The target was a C-type lysozyme inhibitor domain-containing protein from Pseudomonadota.

Target sequence: MIRHAAIFLLVSLCTACGSYKAVRPSAPIPVVAEAETYSVNYEAANGQRITAVYINSNSPMTVELRQGNTVESLKQIQSWAKGVEYSNLSTRWHVQEGFATLTRRGKPIVFTEIIE

Starting nanobody, numbered sequentially along the chain: EVQLVESGGGVVQPGGSLRLSCAASGFTISDYAMYWYRQAAGIERELIASIAPIDITSYVDSVKGRFTISRDNSENTMYLQMNSLRAEDTGLYYCAKRESAPGGRPPGRRSIKYWGQGTLVTVSS

Structure prediction before any mutation:
Amino acid sequence: MIRHAAIFLLVSLCTACGSYKAVRPSAPIPVVAEAETYSVNYEAANGQRITAVYINSNSPMTVELRQGNTVESLKQIQSWAKGVEYSNLSTRWHVQEGFATLTRRGKPIVFTEIIE
Amino acid sequence: EVQLVESGGGVVQPGGSLRLSCAASGFTISDYAMYWYRQAAGIERELIASIAPIDITSYVDSVKGRFTISRDNSENTMYLQMNSLRAEDTGLYYCAKRESAPGGRPPGRRSIKYWGQGTLVTVSS
Repeated sequence: MIRHAAIFLLVSLCTACGSYKAVRPSAPIPVVAEAETYSVNYEAANGQRITAVYINSNSPMTVELRQGNTVESLKQIQSWAKGVEYSNLSTRWHVQEGFATLTRRGKPIVFTEIIE
Repeated sequence: EVQLVESGGGVVQPGGSLRLSCAASGFTISDYAMYWYRQAAGIERELIASIAPIDITSYVDSVKGRFTISRDNSENTMYLQMNSLRAEDTGLYYCAKRESAPGGRPPGRRSIKYWGQGTLVTVSS
């Protein structure tokens, strides 16, 4: 009787495919991914404060600069290994680890990340 | 592999000075923000000073004017110069580094991933 051998072979092939898929990792788990949107607070030496809201789900990525009553939206225009630059028509925001530089009409102001 | 090794701790009288070192390997120290923390007995570790890539420094009020963070990029080493030491400066001092951001993304919120083993500073009269 050949029917049992054919059935078992088909089941074995399906089982092997299923088992093979189950062994494969479905997601990178131990690496904590950065949230798609998050905020960072900054302070300049003159006491000005900016809350930068990074929106990484946009294409290109964007940042909202919140300062007092104003909100400016900037688009990412350049990235390097060590930093990212955002711009609109009047304002640039160049962020690196631990600080960012705000430039308006050619006048740069350094903002330091507020820790804690 | 990132490694941080603190040294330079010791016993000193009030008003004295010490210089701590943090030798870094596995990354270029000038490219990242680096941090000094301290831990007094019975207290959680607290941030006391930071230095960012273009030598932007920050200090908590209790050490401002007495402590100076710096680095020597040719030796891949960060320093903490501690002057006018007080009894409340006694504790275990750690250097620290954040987890790196994914490429092409802004650096995220602070998340310390790497710690040294610490160096003990004792200020006793």

All structures were computed rather than measured, and each mutation's effect was inferred from the predicted interface.

The first trial placed p.Gly108Pro in the binder's CDR3, where the glycine had grazed target Tyr38 and Glu113. The predicted effect was negative, and the starting design remained the incumbent, the best design so far. The variant could not be placed reliably on the target. Proline restricts the backbone and has no amide hydrogen to donate, and either property may have disturbed this loop.

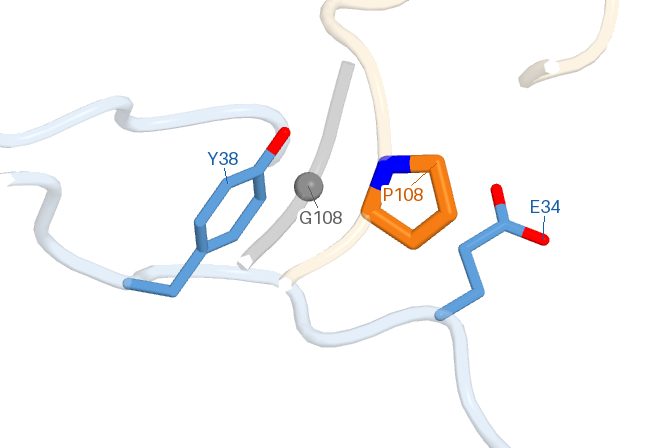
The p.Gly108Pro site is shown with the old residue in gray, the new in orange, and target Glu34 and Tyr38 in blue. The close-ups each come from a single predicted structure, whose polar contacts are dashed; the description keeps to bonds found in a majority of the models.

Trial 2 combined p.Tyr32Gln in CDR1 with p.Ala52Phe in CDR2. The tyrosine had rested against target Glu97, and the alanine against Gly98. The pair had a positive predicted effect and became part of the incumbent. In a shifted pose, binder Gln32 only brushed target Glu97, while the new phenylalanine covered target Gly98, Phe99 and Thr112. Its ring plausibly buried more surface, although this trial alone could not divide the credit.

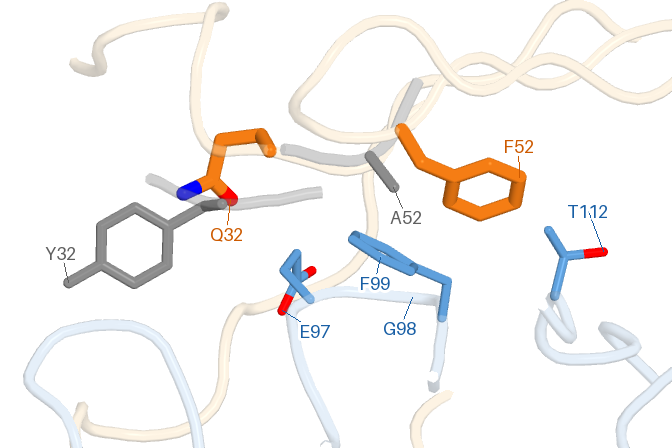
The mutations p.Ala52Phe and p.Tyr32Gln appear with target Glu97, Gly98, Phe99 and Thr112.

In trial 3, p.Ala101Pro replaced a CDR3 alanine that lightly touched target Glu97. The prediction was strongly negative. Proline kept that light touch, but binder Arg110 lost a salt bridge to target Glu97, and contacts with target Ile115 and Ser79 disappeared. A stiffer backbone may have misaligned the rest of the loop.

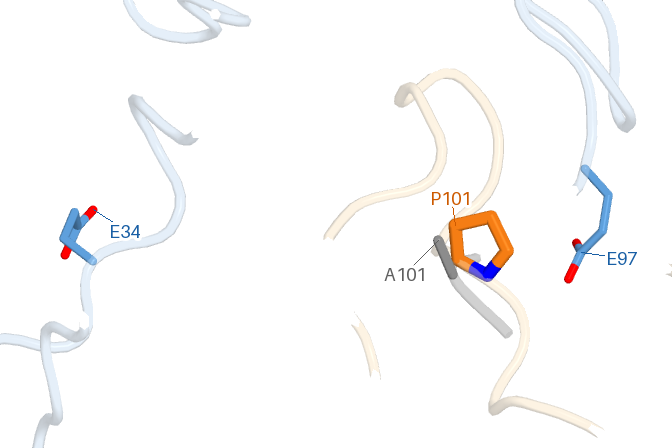
Target Glu34 and Glu97 are drawn around p.Ala101Pro.

Trial 4 made the reversion p.Phe52Ala, removing the ring that lay across target Gly98, Phe99 and Thr112. Its predicted effect was negative, so phenylalanine stayed. Alanine reached only Gly98 of that patch. Because binder Gln32 was unchanged, this comparison showed that the phenylalanine contributed in its own right, probably through broader packing.

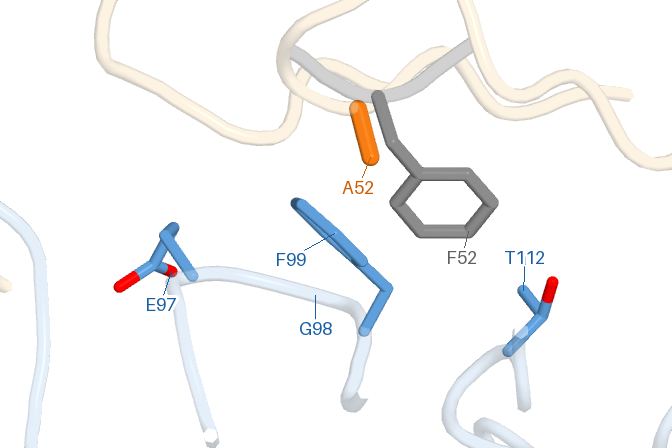
The p.Phe52Ala site is shown beside target Glu97, Gly98, Phe99 and Thr112.

Trial 5 introduced p.Pro102His at a CDR3 position in marginal contact with target Glu34. The computed effect came out negative. Histidine found no stable partner, and the loop's backbone lost hydrogen bonds to target Ser79 and Tyr38. This proline may have mattered more for shaping the loop than for touching the target.

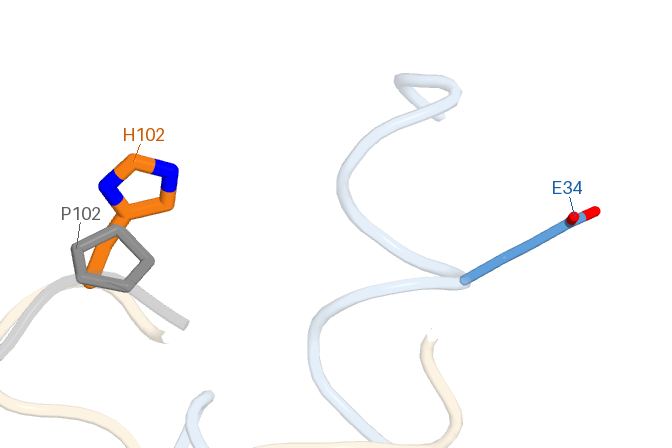
The mutation p.Pro102His is shown with target Glu34.

In trial 6, p.Arg98Trp replaced a CDR3 arginine that formed a salt bridge with target Glu113 and leaned on Ile115. A large negative effect was predicted, and no dependable pose emerged. Tryptophan is bulky and uncharged, so it probably suited this acidic part of the target poorly.

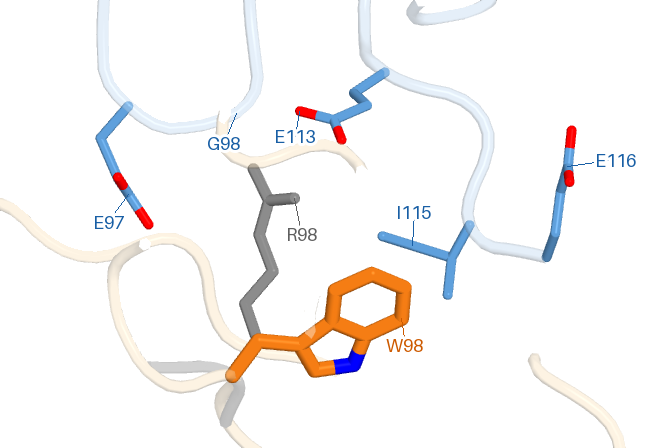
The p.Arg98Trp variant is laid onto the earlier pose beside target Glu97, Gly98, Glu113, Ile115 and Glu116.

Trial 7 tested p.Pro107Leu in CDR3. The proline had packed against target Tyr54 and Val95, with its backbone hydrogen-bonded to Tyr38. The predicted effect was positive, and leucine was carried forward. The pose shifted, setting the leucine against target Glu34 and Val84 and bringing binder Pro106 onto target Gly83 and Gln96. A longer hydrophobic side chain on a freer backbone may have let the loop settle more snugly.

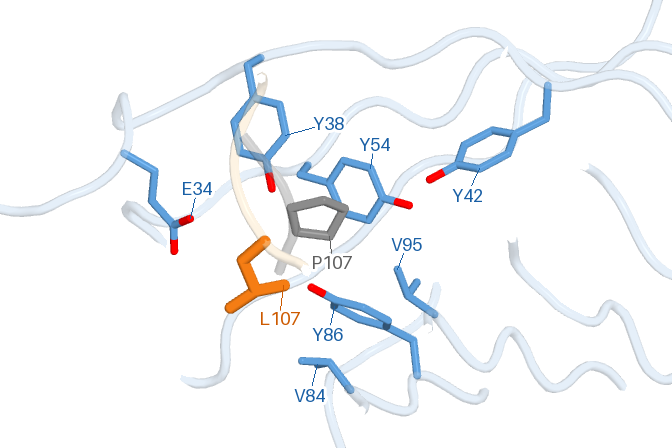
Target Glu34, Tyr38, Tyr42, Tyr54, Val84, Tyr86 and Val95 surround p.Pro107Leu.

Trial 8 paired p.Gln32Tyr with p.Gly108Pro. The glutamine had skimmed target Glu97, and the glycine's backbone by now formed hydrogen bonds with target Glu34 and Tyr38. Together the mutations were negative in the prediction. The binder moved, tyrosine pressed against target Glu97, and proline replaced the glycine's hydrogen bonds with simple packing. Losing those bonds was a plausible cost, but neither mutation was isolated here.

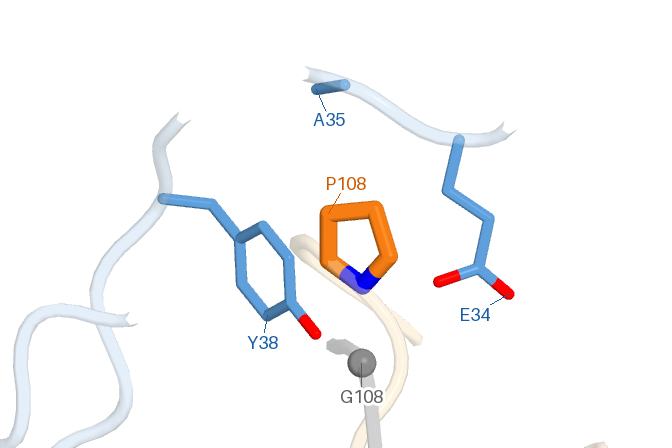
The old binder is laid onto the new pose to show p.Gly108Pro with target Glu34, Ala35 and Tyr38.

Trial 9 brought together p.Asp31Tyr in CDR1 and p.Arg109Tyr in CDR3. The aspartate had formed a salt bridge with target Lys82, while the arginine hydrogen-bonded to the backbone and side chain of target Ser39. The predicted effect was strongly negative. With no trustworthy pose and both charged residues replaced at once, the cause could not be assigned.

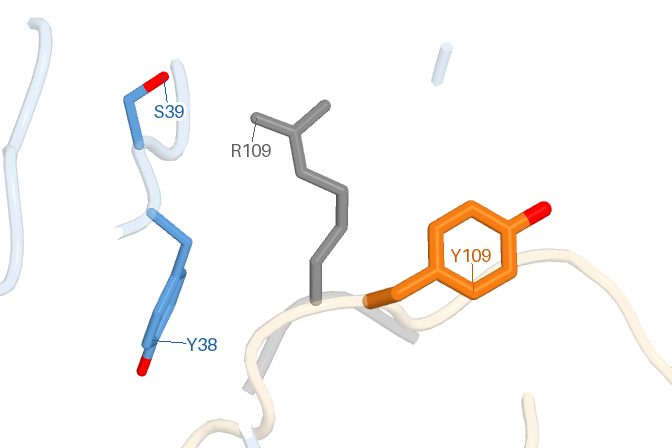
The variant is laid onto the earlier pose to show p.Arg109Tyr near target Tyr38 and Ser39.

In trial 10, p.Ser100Pro accompanied p.Gly108Pro. The CDR3 serine had no regular partner, whereas the glycine hydrogen-bonded to target Glu34 and Tyr38. The modelled effect was negative. Binder Pro100 likewise made no lasting contact, and Pro108 merely rested on target Tyr38. The missing hydrogen bonds or the added stiffness at either position could have been responsible.

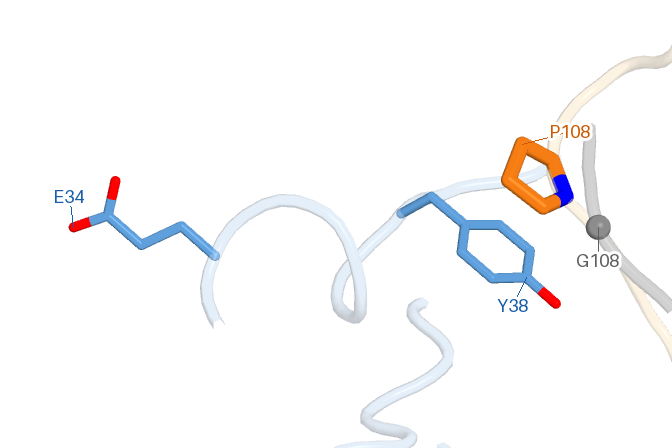
The p.Gly108Pro site appears with target Glu34 and Tyr38.

Trial 11 applied p.Gln32Tyr alone, where the glutamine made faint contact with target Glu97. A negative effect was predicted, and glutamine was retained. Tyrosine touched Glu97 just as faintly, while binder Arg105 and Arg109 lost hydrogen bonds to target Ser79 and the Ser39 backbone, respectively. Local contacts did not explain the preference, which may have been indirect.

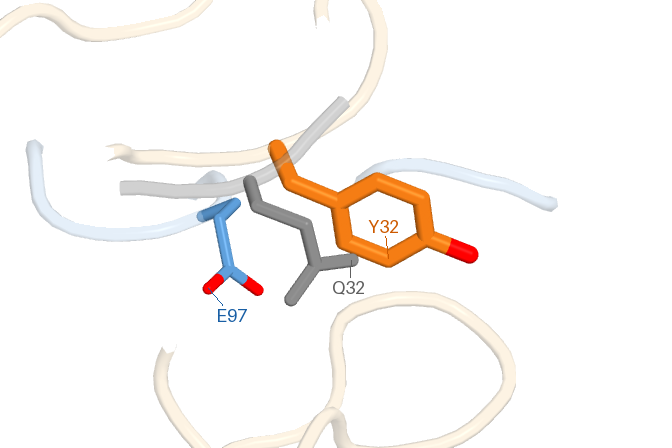
Target Glu97 is drawn beside p.Gln32Tyr.

Trial 12 joined p.Phe52Thr to p.Gly108Pro, altering both the ring over target Gly98, Phe99 and Thr112 and the backbone bonded to target Glu34 and Tyr38. The prediction was negative by a wide margin. In the altered pose, threonine fell short of target Thr112 and proline only packed against Tyr38. Weakening the CDR2 and CDR3 contacts together may have compounded the loss.

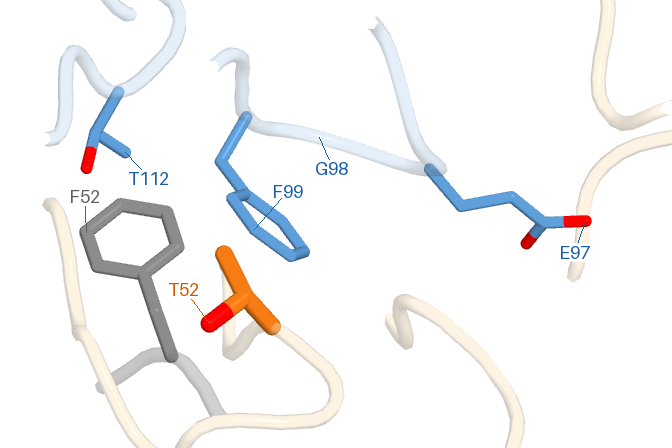
The mutation p.Phe52Thr is shown with target Glu97, Gly98, Phe99 and Thr112.

Trial 13 combined p.Gln32Tyr, at the edge of target Glu97, with p.Phe52Val, over the same Gly98, Phe99 and Thr112 patch. The computed effect was negative. As the pose shifted, tyrosine settled on target Glu97 and valine missed Thr112. Alanine and threonine had missed it too, suggesting that reach mattered at binder position 52, though the tyrosine could also account for this result.

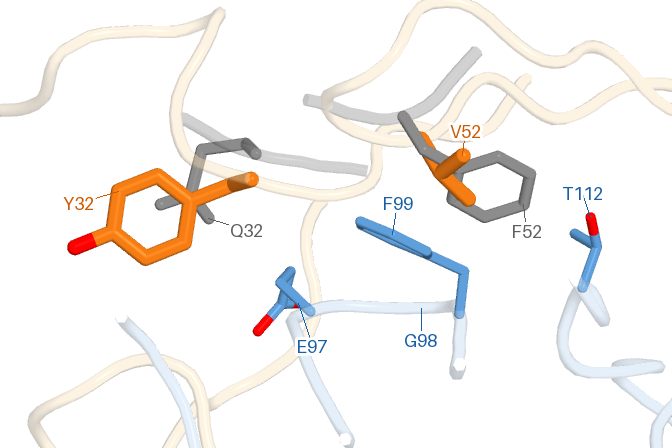
Target Glu97, Gly98, Phe99 and Thr112 are drawn with p.Phe52Val and p.Gln32Tyr.

In trial 14, p.Arg109Pro removed the arginine that hydrogen-bonded to target Ser39. The predicted effect was about neutral, and the incumbent stood. Proline scarcely reached Ser39, but the backbone of binder Pro106 gained a hydrogen bond to target Tyr38. Either the arginine's bonds were dispensable or a rearranged loop may have compensated for them.

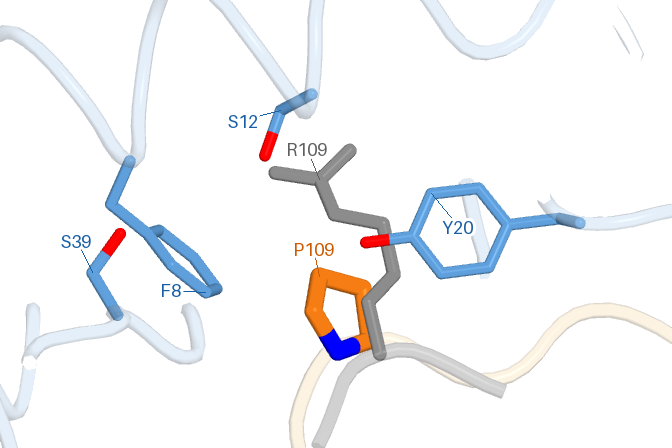
The old binder is laid onto the new pose to show p.Arg109Pro with target Phe8, Ser12, Tyr20 and Ser39.

Trial 15 made p.Arg109Ile, replacing the same partner of target Ser39. The prediction was strongly negative. Isoleucine only grazed Ser39, the pose shifted, and binder Arg105 lost its hydrogen bond to target Ser79. Since proline had given up the Ser39 bonds without penalty, their loss alone was no explanation. Isoleucine, which branches close to the backbone, may have favored a less suitable loop shape.

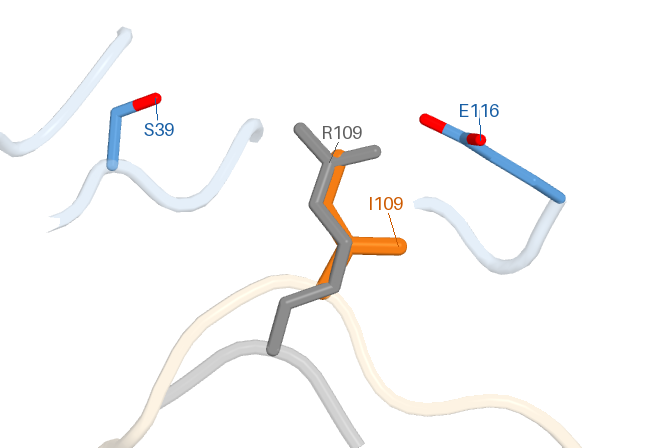
The old binder is laid onto the new pose to show p.Arg109Ile with target Ser39 and Glu116.

Trial 16 introduced p.Ser58Thr in CDR2, where the serine just reached target Thr112. The predicted effect was positive, making this variant the incumbent. Threonine packed against Thr112, probably because its extra methyl group filled a small gap. The gain came even though binder Arg105 lost its hydrogen bond to target Ser79, suggesting that this bond was not essential.

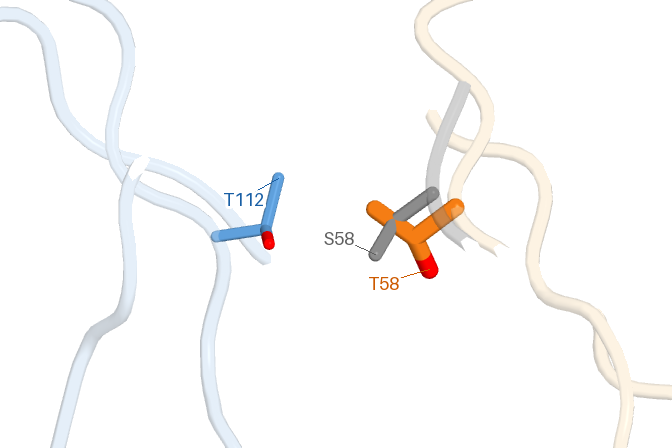
The p.Ser58Thr site is shown against target Thr112.

In trial 17, p.Gly103Val changed a CDR3 glycine that had no persistent contact with the target. The modelled effect was large and negative. Valine brushed target Ala81 in a shifted pose, binder Arg98 lost a salt bridge to target Glu97, and binder Pro106 left target Gly83 and Gln96. Glycine may have allowed a turn that valine could not readily adopt.

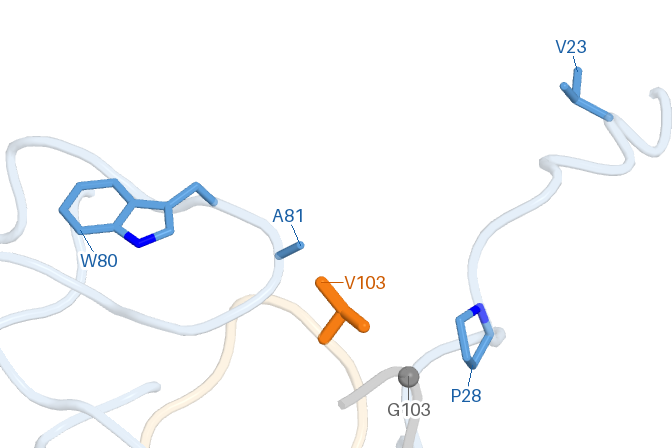
Target Val23, Pro28, Trp80 and Ala81 are drawn around p.Gly103Val.

Trial 18 paired the reversions p.Gln32Tyr and p.Leu107Pro. The glutamine had lightly touched target Glu97, and the leucine had lain against target Val84. Their joint predicted effect was strongly negative. The pose changed, with tyrosine on target Glu97, proline on target Val95, and binder Pro106 parted from target Gly83 and Gln96. This agreed with the earlier single mutations at both positions, without showing how much each contributed here.

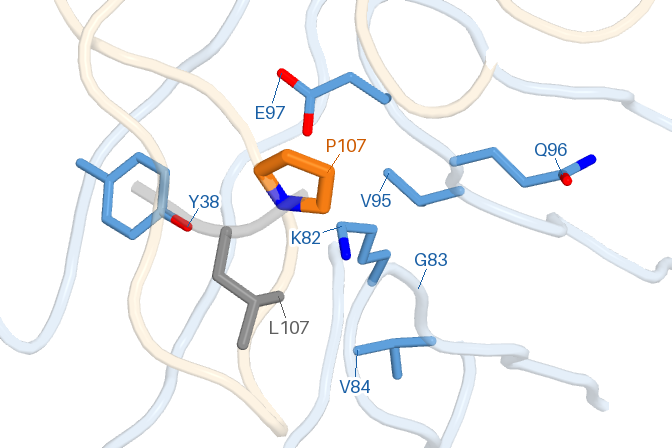
The mutation p.Leu107Pro appears with target Tyr38, Lys82, Gly83, Val84, Val95, Gln96 and Glu97.

The best design overall was the incumbent from trial 16, carrying p.Tyr32Gln, p.Ala52Phe, p.Ser58Thr and p.Pro107Leu. Its interface was modelled with confidence, and the predicted effect relative to the start was strongly positive.

Final sequence: EVQLVESGGGVVQPGGSLRLSCAASGFTISDQAMYWYRQAAGIERELIASIFPIDITTYVDSVKGRFTISRDNSENTMYLQMNSLRAEDTGLYYCAKRESAPGGRPLGRRSIKYWGQGTLVTVSS

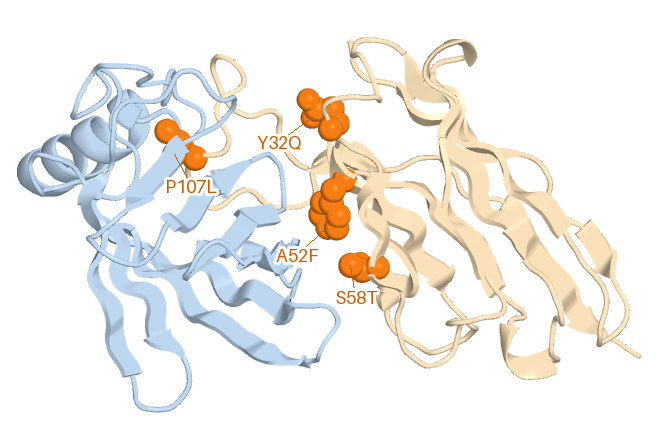
The whole final complex is shown with the target in pale blue, the binder in pale orange and the side chains that differ from the start as orange spheres.

Taken together, the predictions favored a binder that covered the target's Gly98, Phe99, Val110 and Thr112 with a largely hydrophobic CDR2. A large aromatic ring at binder position 52 and threonine at 58 served best among the residues tried, alongside the unchanged Pro53, Ile54 and Ile56. They also favored positive charge opposite target Glu97 and Glu113, with binder Arg98 bridging both and Arg110 pairing with the former. Elsewhere in CDR3, the preferred arrangement put binder Leu107 on target Val84, binder Pro106 on target Gly83, Val95 and Gln96, and the backbone of binder Gly108 in a hydrogen bond with target Tyr38. Glutamine was preferred to tyrosine at binder position 32, and position 109 accepted arginine or proline.

The predictions argued against shrinking binder Phe52, exchanging Arg98 for a neutral aromatic residue, or placing isoleucine at 109. They also disfavored proline at binder positions 101 and 108, histidine at 102 and valine at 103, suggesting that this target called for a particular CDR3 shape, even where the loop hardly touched it.